Changing a nanobody at the surface of a Triparma lectin

Our target is a lectin from Triparma, or possibly one domain of it: MAFDPALIELKWENHSENDEGDFDSYRTSIITYNSKEIWRHSTSSHSNIGGAWGSEHTAVLSADKKLVLLTVVAVSGDVSTGRVTTAQDTKTINIEKLTLAN

Our starting binder is this nanobody: EVQLVESGGGLVRAGGSLRLSCAASLRSSDLKIYAFGWFRQDPGKEREFVAAIWLLFGNKSYPDSVKGRFTISKDNARNAVYLQMNNLKPEDTAVYYCAVLVRNTRTGESETYWGQGTQVTVSS

Predicted structure:
Amino acid sequence: MAFDPALIELKWENHSENDEGDFDSYRTSIITYNSKEIWRHSTSSHSNIGGAWGSEHTAVLSADKKLVLLTVVAVSGDVSTGRVTTAQDTKTINIEKLTLAN
Amino acid sequence: EVQLVESGGGLVRAGGSLRLSCAASLRSSDLKIYAFGWFRQDPGKEREFVAAIWLLFGNKSYPDSVKGRFTISKDNARNAVYLQMNNLKPEDTAVYYCAVLVRNTRTGESETYWGQGTQVTVSS
């Protein structure tokens, strides 16, 4: 059967936990085709006492829904020391190919 | 080139509330804010962490001494940060400093800029 972009759905889930001064944040992006999960990506971050480290991401579908652009940003830093380092990576995932492999 | 404007301090009775404000002015489009913080200090003592918010993650953190009583929040449109202080105690008396962690996206260098401080006094 041919790829039907109307059957593609992108969802986001966020979850946060706070435990004794530590803060954890989780984000998951999920793509389904005809209500069946075909792809997911998760990132997490942690912070305490003015510092933080971890990553976040964005996932954006192409107009024809055949591709997703995944951008992941990693950050590590501390407000009191004035230090922050970052890294970013962007890649393209072929969603159409994933549906055909099922 | 970052300027900070703090306000909202003052004298309040124990159990009362105050709201501190801090607005950051960035002098260059190369500068990006990564975090805001609030710190406090009594004369002759080391500066104490009070609250932070990280803009990328949205994470907020507090030490146990203020957890549940103080809340940090931000206004991205104004590059401003706020500290809502509830159920204030005499031991909260201090000079409160706004801090902003900034990175120059062209050079990769980062630095924390500090406000001038605002006095908070809590009487019993």

The site lies mostly on target strands, which present F23, S25, S45, S47, E56 and the valines V73, V75 and V84, with loops around I49 and V79. The nanobody meets it with all three CDRs and some framework. Numbering runs sequentially along each chain, without an antibody scheme. The structures are computed, so every effect on binding is a prediction rather than a measurement. Each design modifies the incumbent, the best nanobody so far.

We begin in CDR2 with S61→T, which is predicted to be beneficial. Serine only grazes the target around I49, whereas threonine rests against target S47 and N48 and hydrogen bonds to the I49 backbone. The added methyl probably improves the fit while preserving a hydroxyl. This becomes the incumbent.

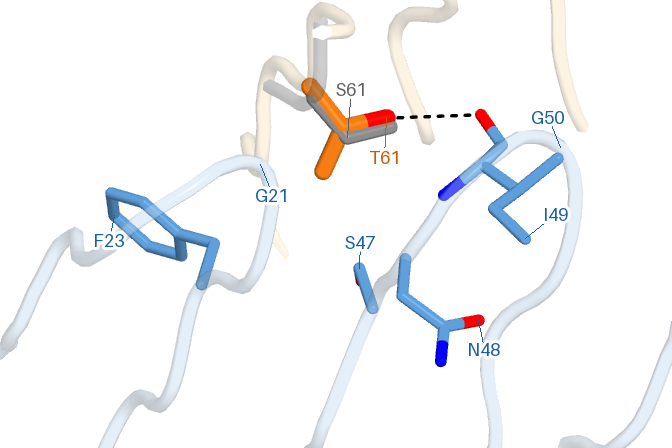
S61→T beside target S47, N48 and I49, with the old side chain gray, the new one orange and target residues blue. These views use one predicted model apiece and draw its polar contacts as dashes; the description keeps to bonds found in a majority of the models.

Nearby, N59→G is predicted to be deleterious. Asparagine lies against target F23 and hydrogen bonds to target S47. Glycine has no side chain to do either, which likely explains the cost, so N59 stays.

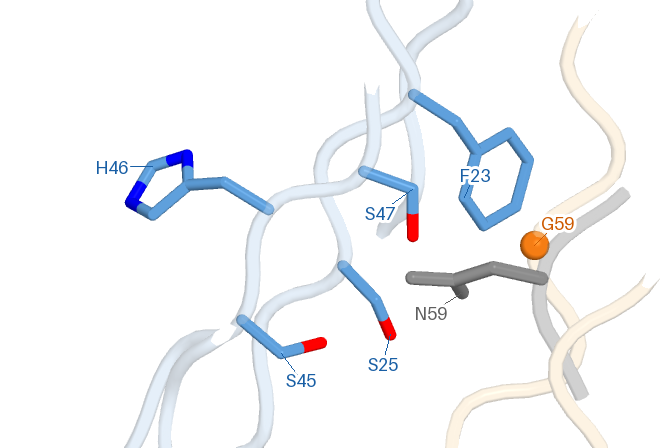
N59→G near target F23, S45 and S47.

Pairing Y34→L in CDR1 with F57→L in CDR2 gives a design predicted to bind far worse, with no reliable placement on the target. Y34 normally covers target V75 and V84, while F57 spreads across S45, the A52 to E56 stretch and V75. Leucine may be too small to replace these rings, but we cannot divide the blame. Both rings stay.

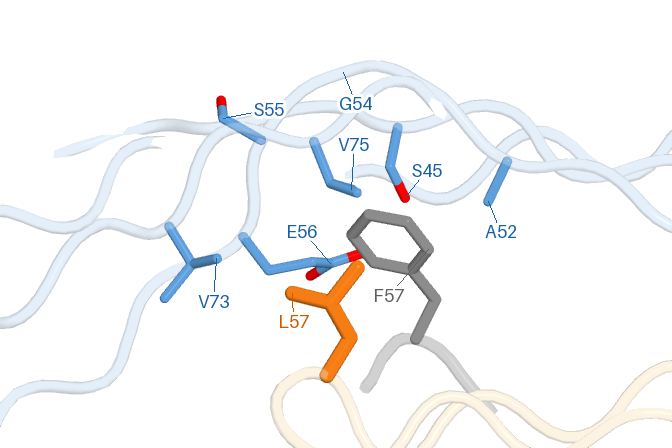
F57→L with target S45, A52, G54, S55, E56 and V75.

Back at position 59, N59→S is predicted to bind better. Serine keeps the contact with target F23 and the hydrogen bond to S47. Nothing new forms, so the gain is not obvious from the contacts; perhaps a shorter polar group makes that bond more easily. We carry S59 forward.

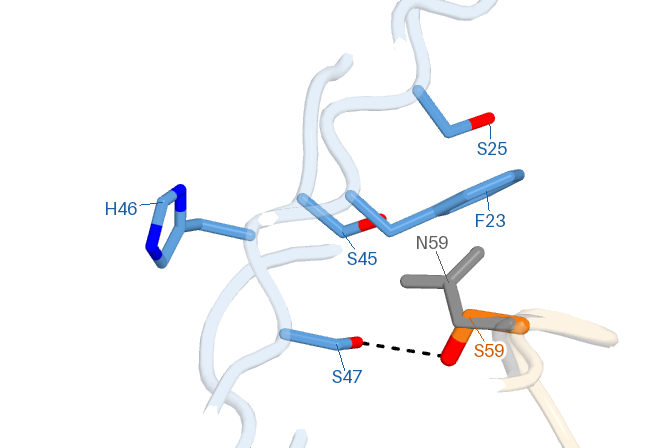
N59→S near target F23, S45 and S47.

Together, the CDR2 changes L56→M and K60→F are predicted to be beneficial. Methionine meets the same target residues as leucine: E56, V73 and V75. Phenylalanine settles against target F23, which lysine only brushed, and binder W54 gains a hydrogen bond to the target's G50 backbone. Aromatic contact is a plausible reason, though neither change is tested alone. Both enter the incumbent.

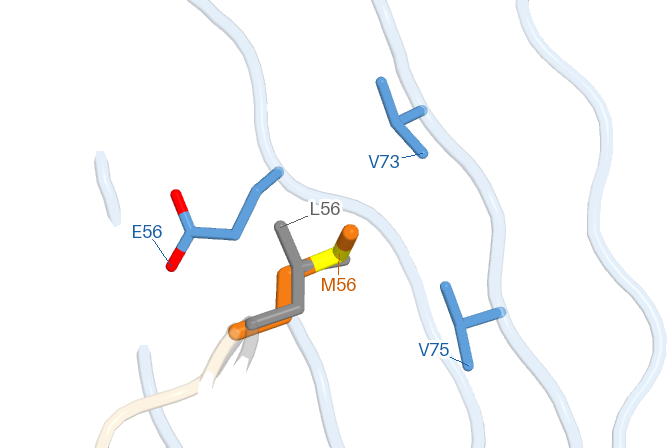
L56→M beside target E56, V73 and V75.

In CDR3, S110→Y is predicted to be strongly deleterious, and the complex can no longer be modeled with confidence. Serine hydrogen bonds to the backbone of target G82 and V84. A tyrosine ring probably cannot fit so close to the main chain, so we keep serine.

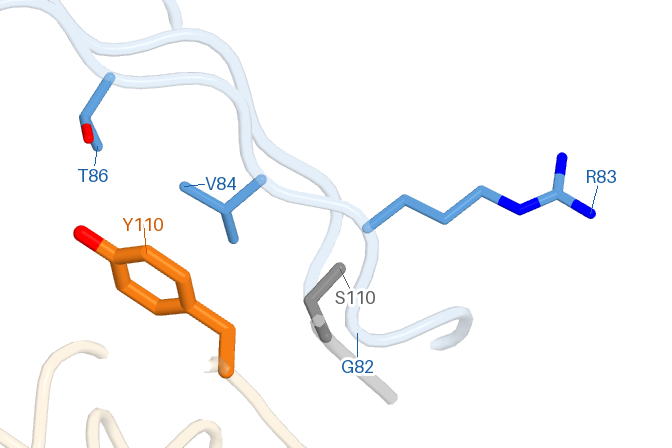
S110→Y beside target G82, R83, V84 and T86.

The CDR2 change A52→S is predicted to be neutral. Alanine skims target I49 and G50, and serine skims only G50. The hydroxyl finds no evident partner, and alanine remains.

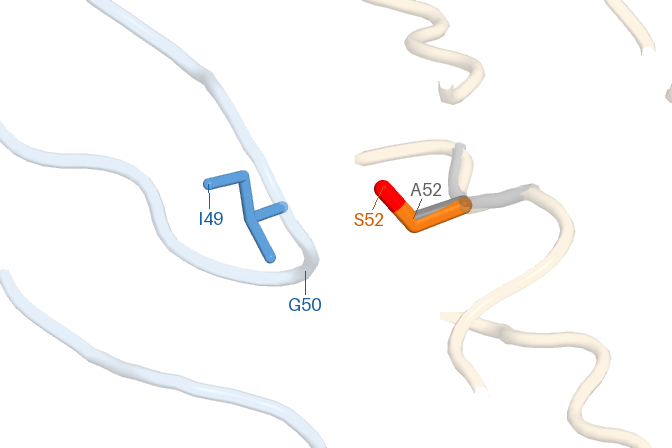
A52→S near target I49 and G50.

Combining T61→S with R103→L in CDR3 is predicted to bind much worse. Serine gives up threonine's close contact with target S47 and its bond to the I49 backbone. Leucine loses arginine's contact with target V84 and only grazes T86. Either loss could matter, and neither change is kept.

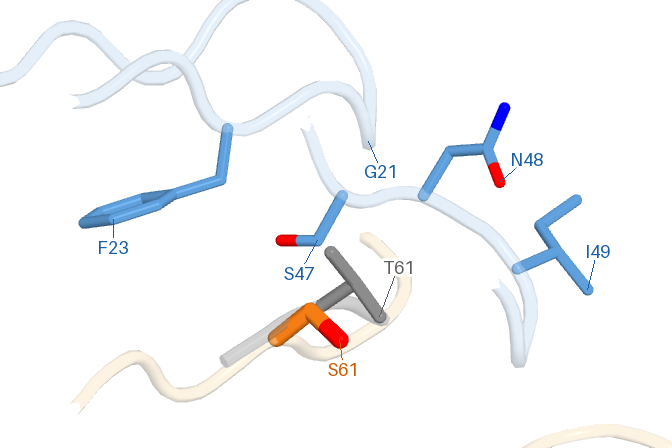
T61→S near target S47, N48 and I49.

On its own, R103→L is predicted to be deleterious, though less so than the pair, which suggests that removing T61 adds to the cost. Here leucine still touches target V84, but binder W54 and T61 lose their bonds to the target's G50 and I49 backbone. The local contacts do not explain this, and R103 stays.

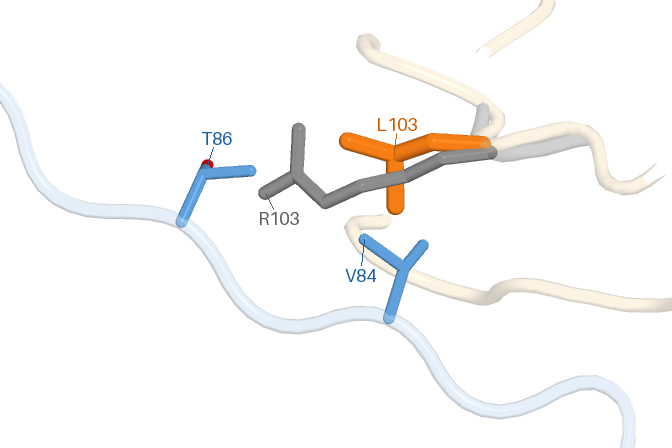
R103→L beside target V84 and T86.

Now take S29→P and F36→Y in CDR1, G58→R in CDR2 and T105→E in CDR3, a combination predicted to bind better. Positions 29, 36 and 105 make no lasting target contact before or after. Where glycine merely brushed target F23, arginine hydrogen bonds to target S25 and forms a salt bridge with E56, despite the like charge of target R27 nearby. That makes R58 a plausible contributor, but its effect is not isolated. All four changes join the incumbent.

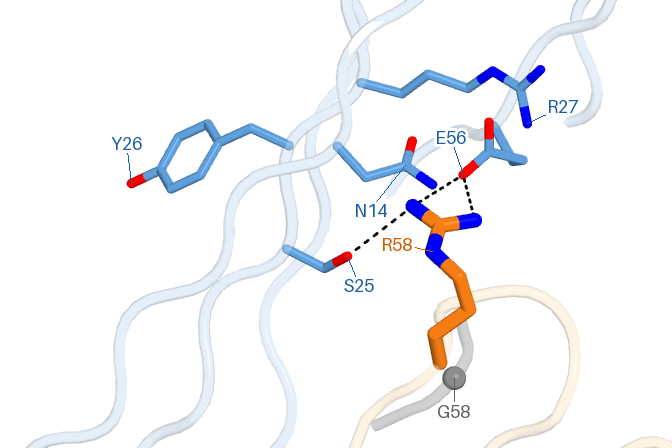
G58→R among target S25, R27 and E56.

For R103→Y, the predicted effect is neutral. Tyrosine lies against target V84 and T86, just as arginine does in this incumbent. Positive charge therefore seems dispensable; given the leucine result, length or a polar tip may matter more. We retain arginine.

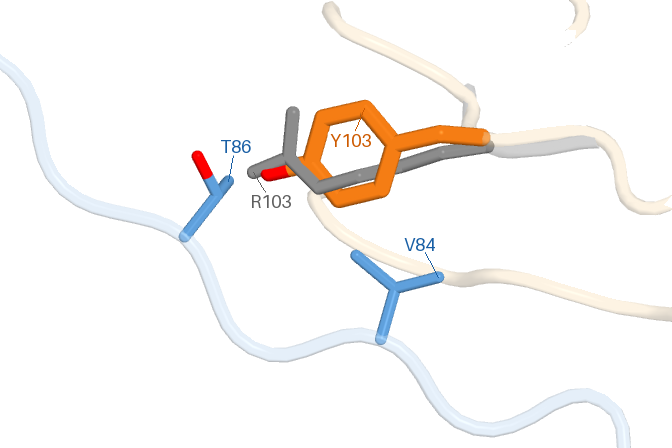
R103→Y beside target V84 and T86.

A design with Y34→N, S59→I, T61→I and the CDR3 change E111→K is predicted to bind far worse, and its position on the target is uncertain. It removes the ring covering target V75, V84 and T86, along with both hydroxyls beside target S47. E111 bonds to target G82 through its backbone, which lysine could in principle do too. No single culprit can be named, and the incumbent stands.

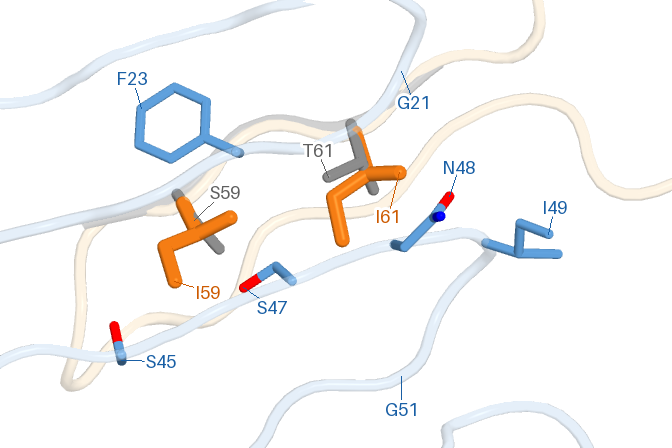
T61→I and S59→I near target F23, S47 and N48, with the variant laid onto the earlier design's pose.

With F57→V alone, the prediction is strongly deleterious. Valine reaches only target S45 and S55, abandoning A52, W53, G54, E56 and V75, and this position's backbone bond to target S25 disappears. Target G54, lacking a side chain, probably leaves room that a broad ring fills well. F57 stays.

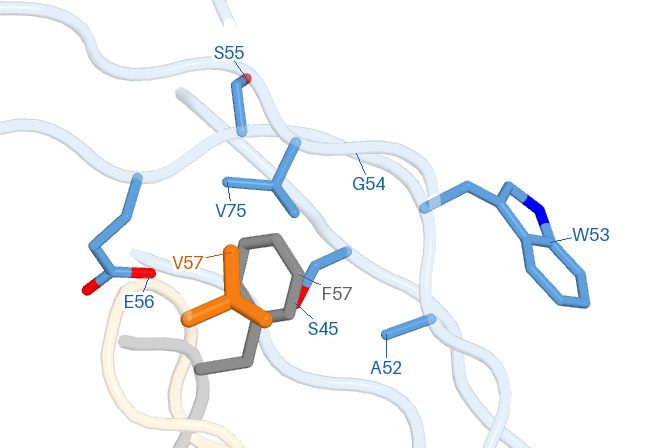
F57→V with target S45, the A52 to E56 stretch and V75.

Changing a run of CDR2, with R58→G, S59→N, F60→T and T61→S, is predicted to bind much worse. The salt bridge to target E56 goes, and positions 60 and 61 keep only glancing contacts. Asparagine still touches target F23 and bonds to S25 and S45 instead of S47. The losses likely add up, though their shares are unknown, and we keep none of these changes.

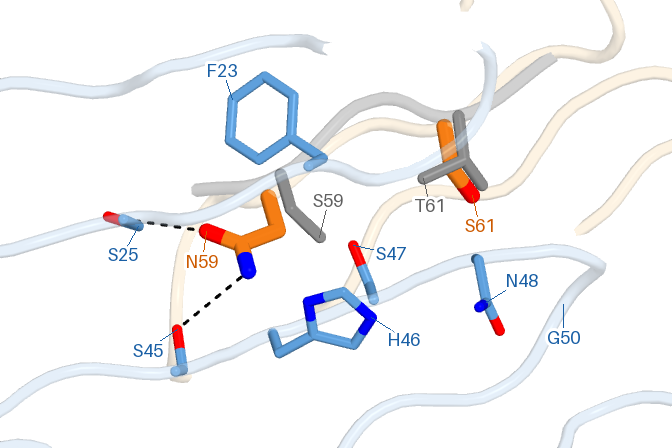
S59→N and T61→S near target F23, S25, S45, S47 and N48.

The change T61→Q is predicted to be deleterious. Threonine rests against target S47; glutamine does too, adding contact with N48 and hydrogen bonds to the backbone of I49, G50 and G51. Meanwhile, binder F60 loses target F23. The longer side chain may gain its bonds at its neighbor's expense, so threonine remains.

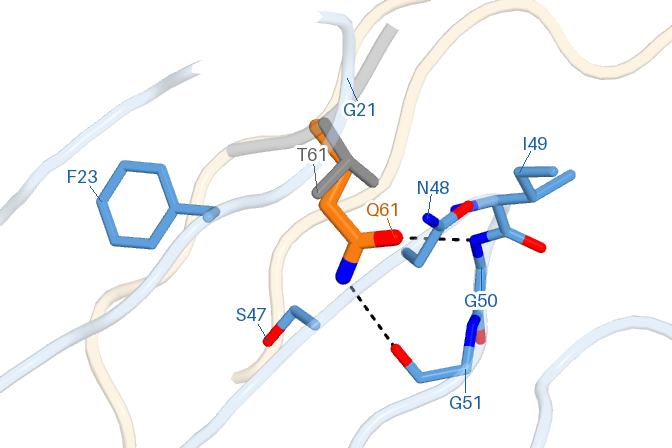
T61→Q beside target S47, N48, I49, G50 and G51.

In CDR3, L101→W is predicted to bind far worse. Leucine nestles among target V79, G82 and V84. Tryptophan adds a bond to the G82 backbone but loses V79, while framework F39 and F49 lose target S80 and G50, respectively. The bulky ring probably shifts the nanobody, and we keep leucine.

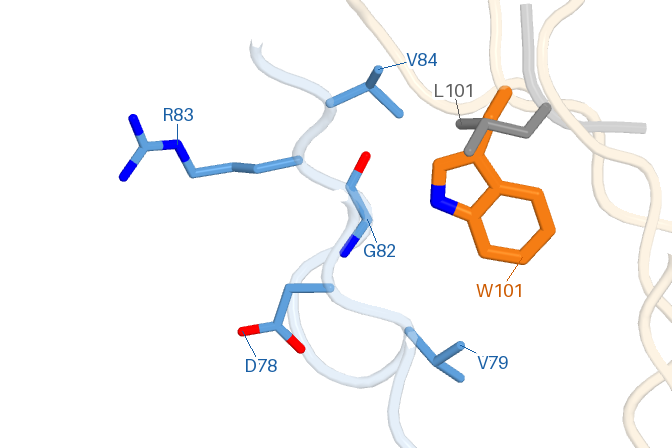
L101→W among target V79, G82 and V84.

The best design thus carries S29→P, F36→Y, L56→M, G58→R, N59→S, K60→F, S61→T and T105→E. It has a confidently modeled interface and is predicted to bind far better than the start. Its sequence is: EVQLVESGGGLVRAGGSLRLSCAASLRSPDLKIYAYGWFRQDPGKEREFVAAIWLMFRSFTYPDSVKGRFTISKDNARNAVYLQMNNLKPEDTAVYYCAVLVRNERTGESETYWGQGTQVTVSS

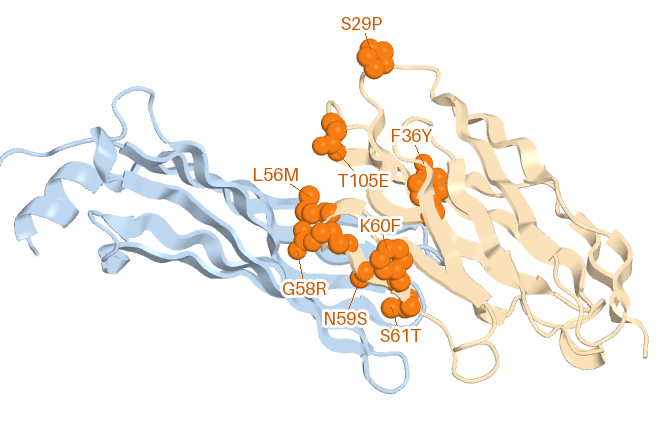
The final complex, with the target pale blue, the binder pale orange and side chains that differ from the start as orange spheres.

So what does this target want? The predictions favor a broad aromatic ring at binder position 57, over the target strand around G54, and compact hydroxyl side chains at 59 and 61, serine and threonine respectively, beside target S47. In CDR3, they favor leucine at 101, a small hydrogen bonding residue at 110 against the target backbone, and arginine or tyrosine at 103 over target V84.

They also support M56 against the target valines, R58 toward target E56 and F60 against target F23, though only as parts of combinations. Binder Y34 is never changed alone, and F39, F49, W54 and T112 are never changed at all, so the case for keeping them rests mainly on their modeled contacts.

The predictions disfavor shrinking binder F57, stripping the side chain from 59, leucine at 103, glutamine at 61 and large rings at 101 or 110. On this surface, a new hydrogen bond appears to be a poor trade when the neighbors lose their fit.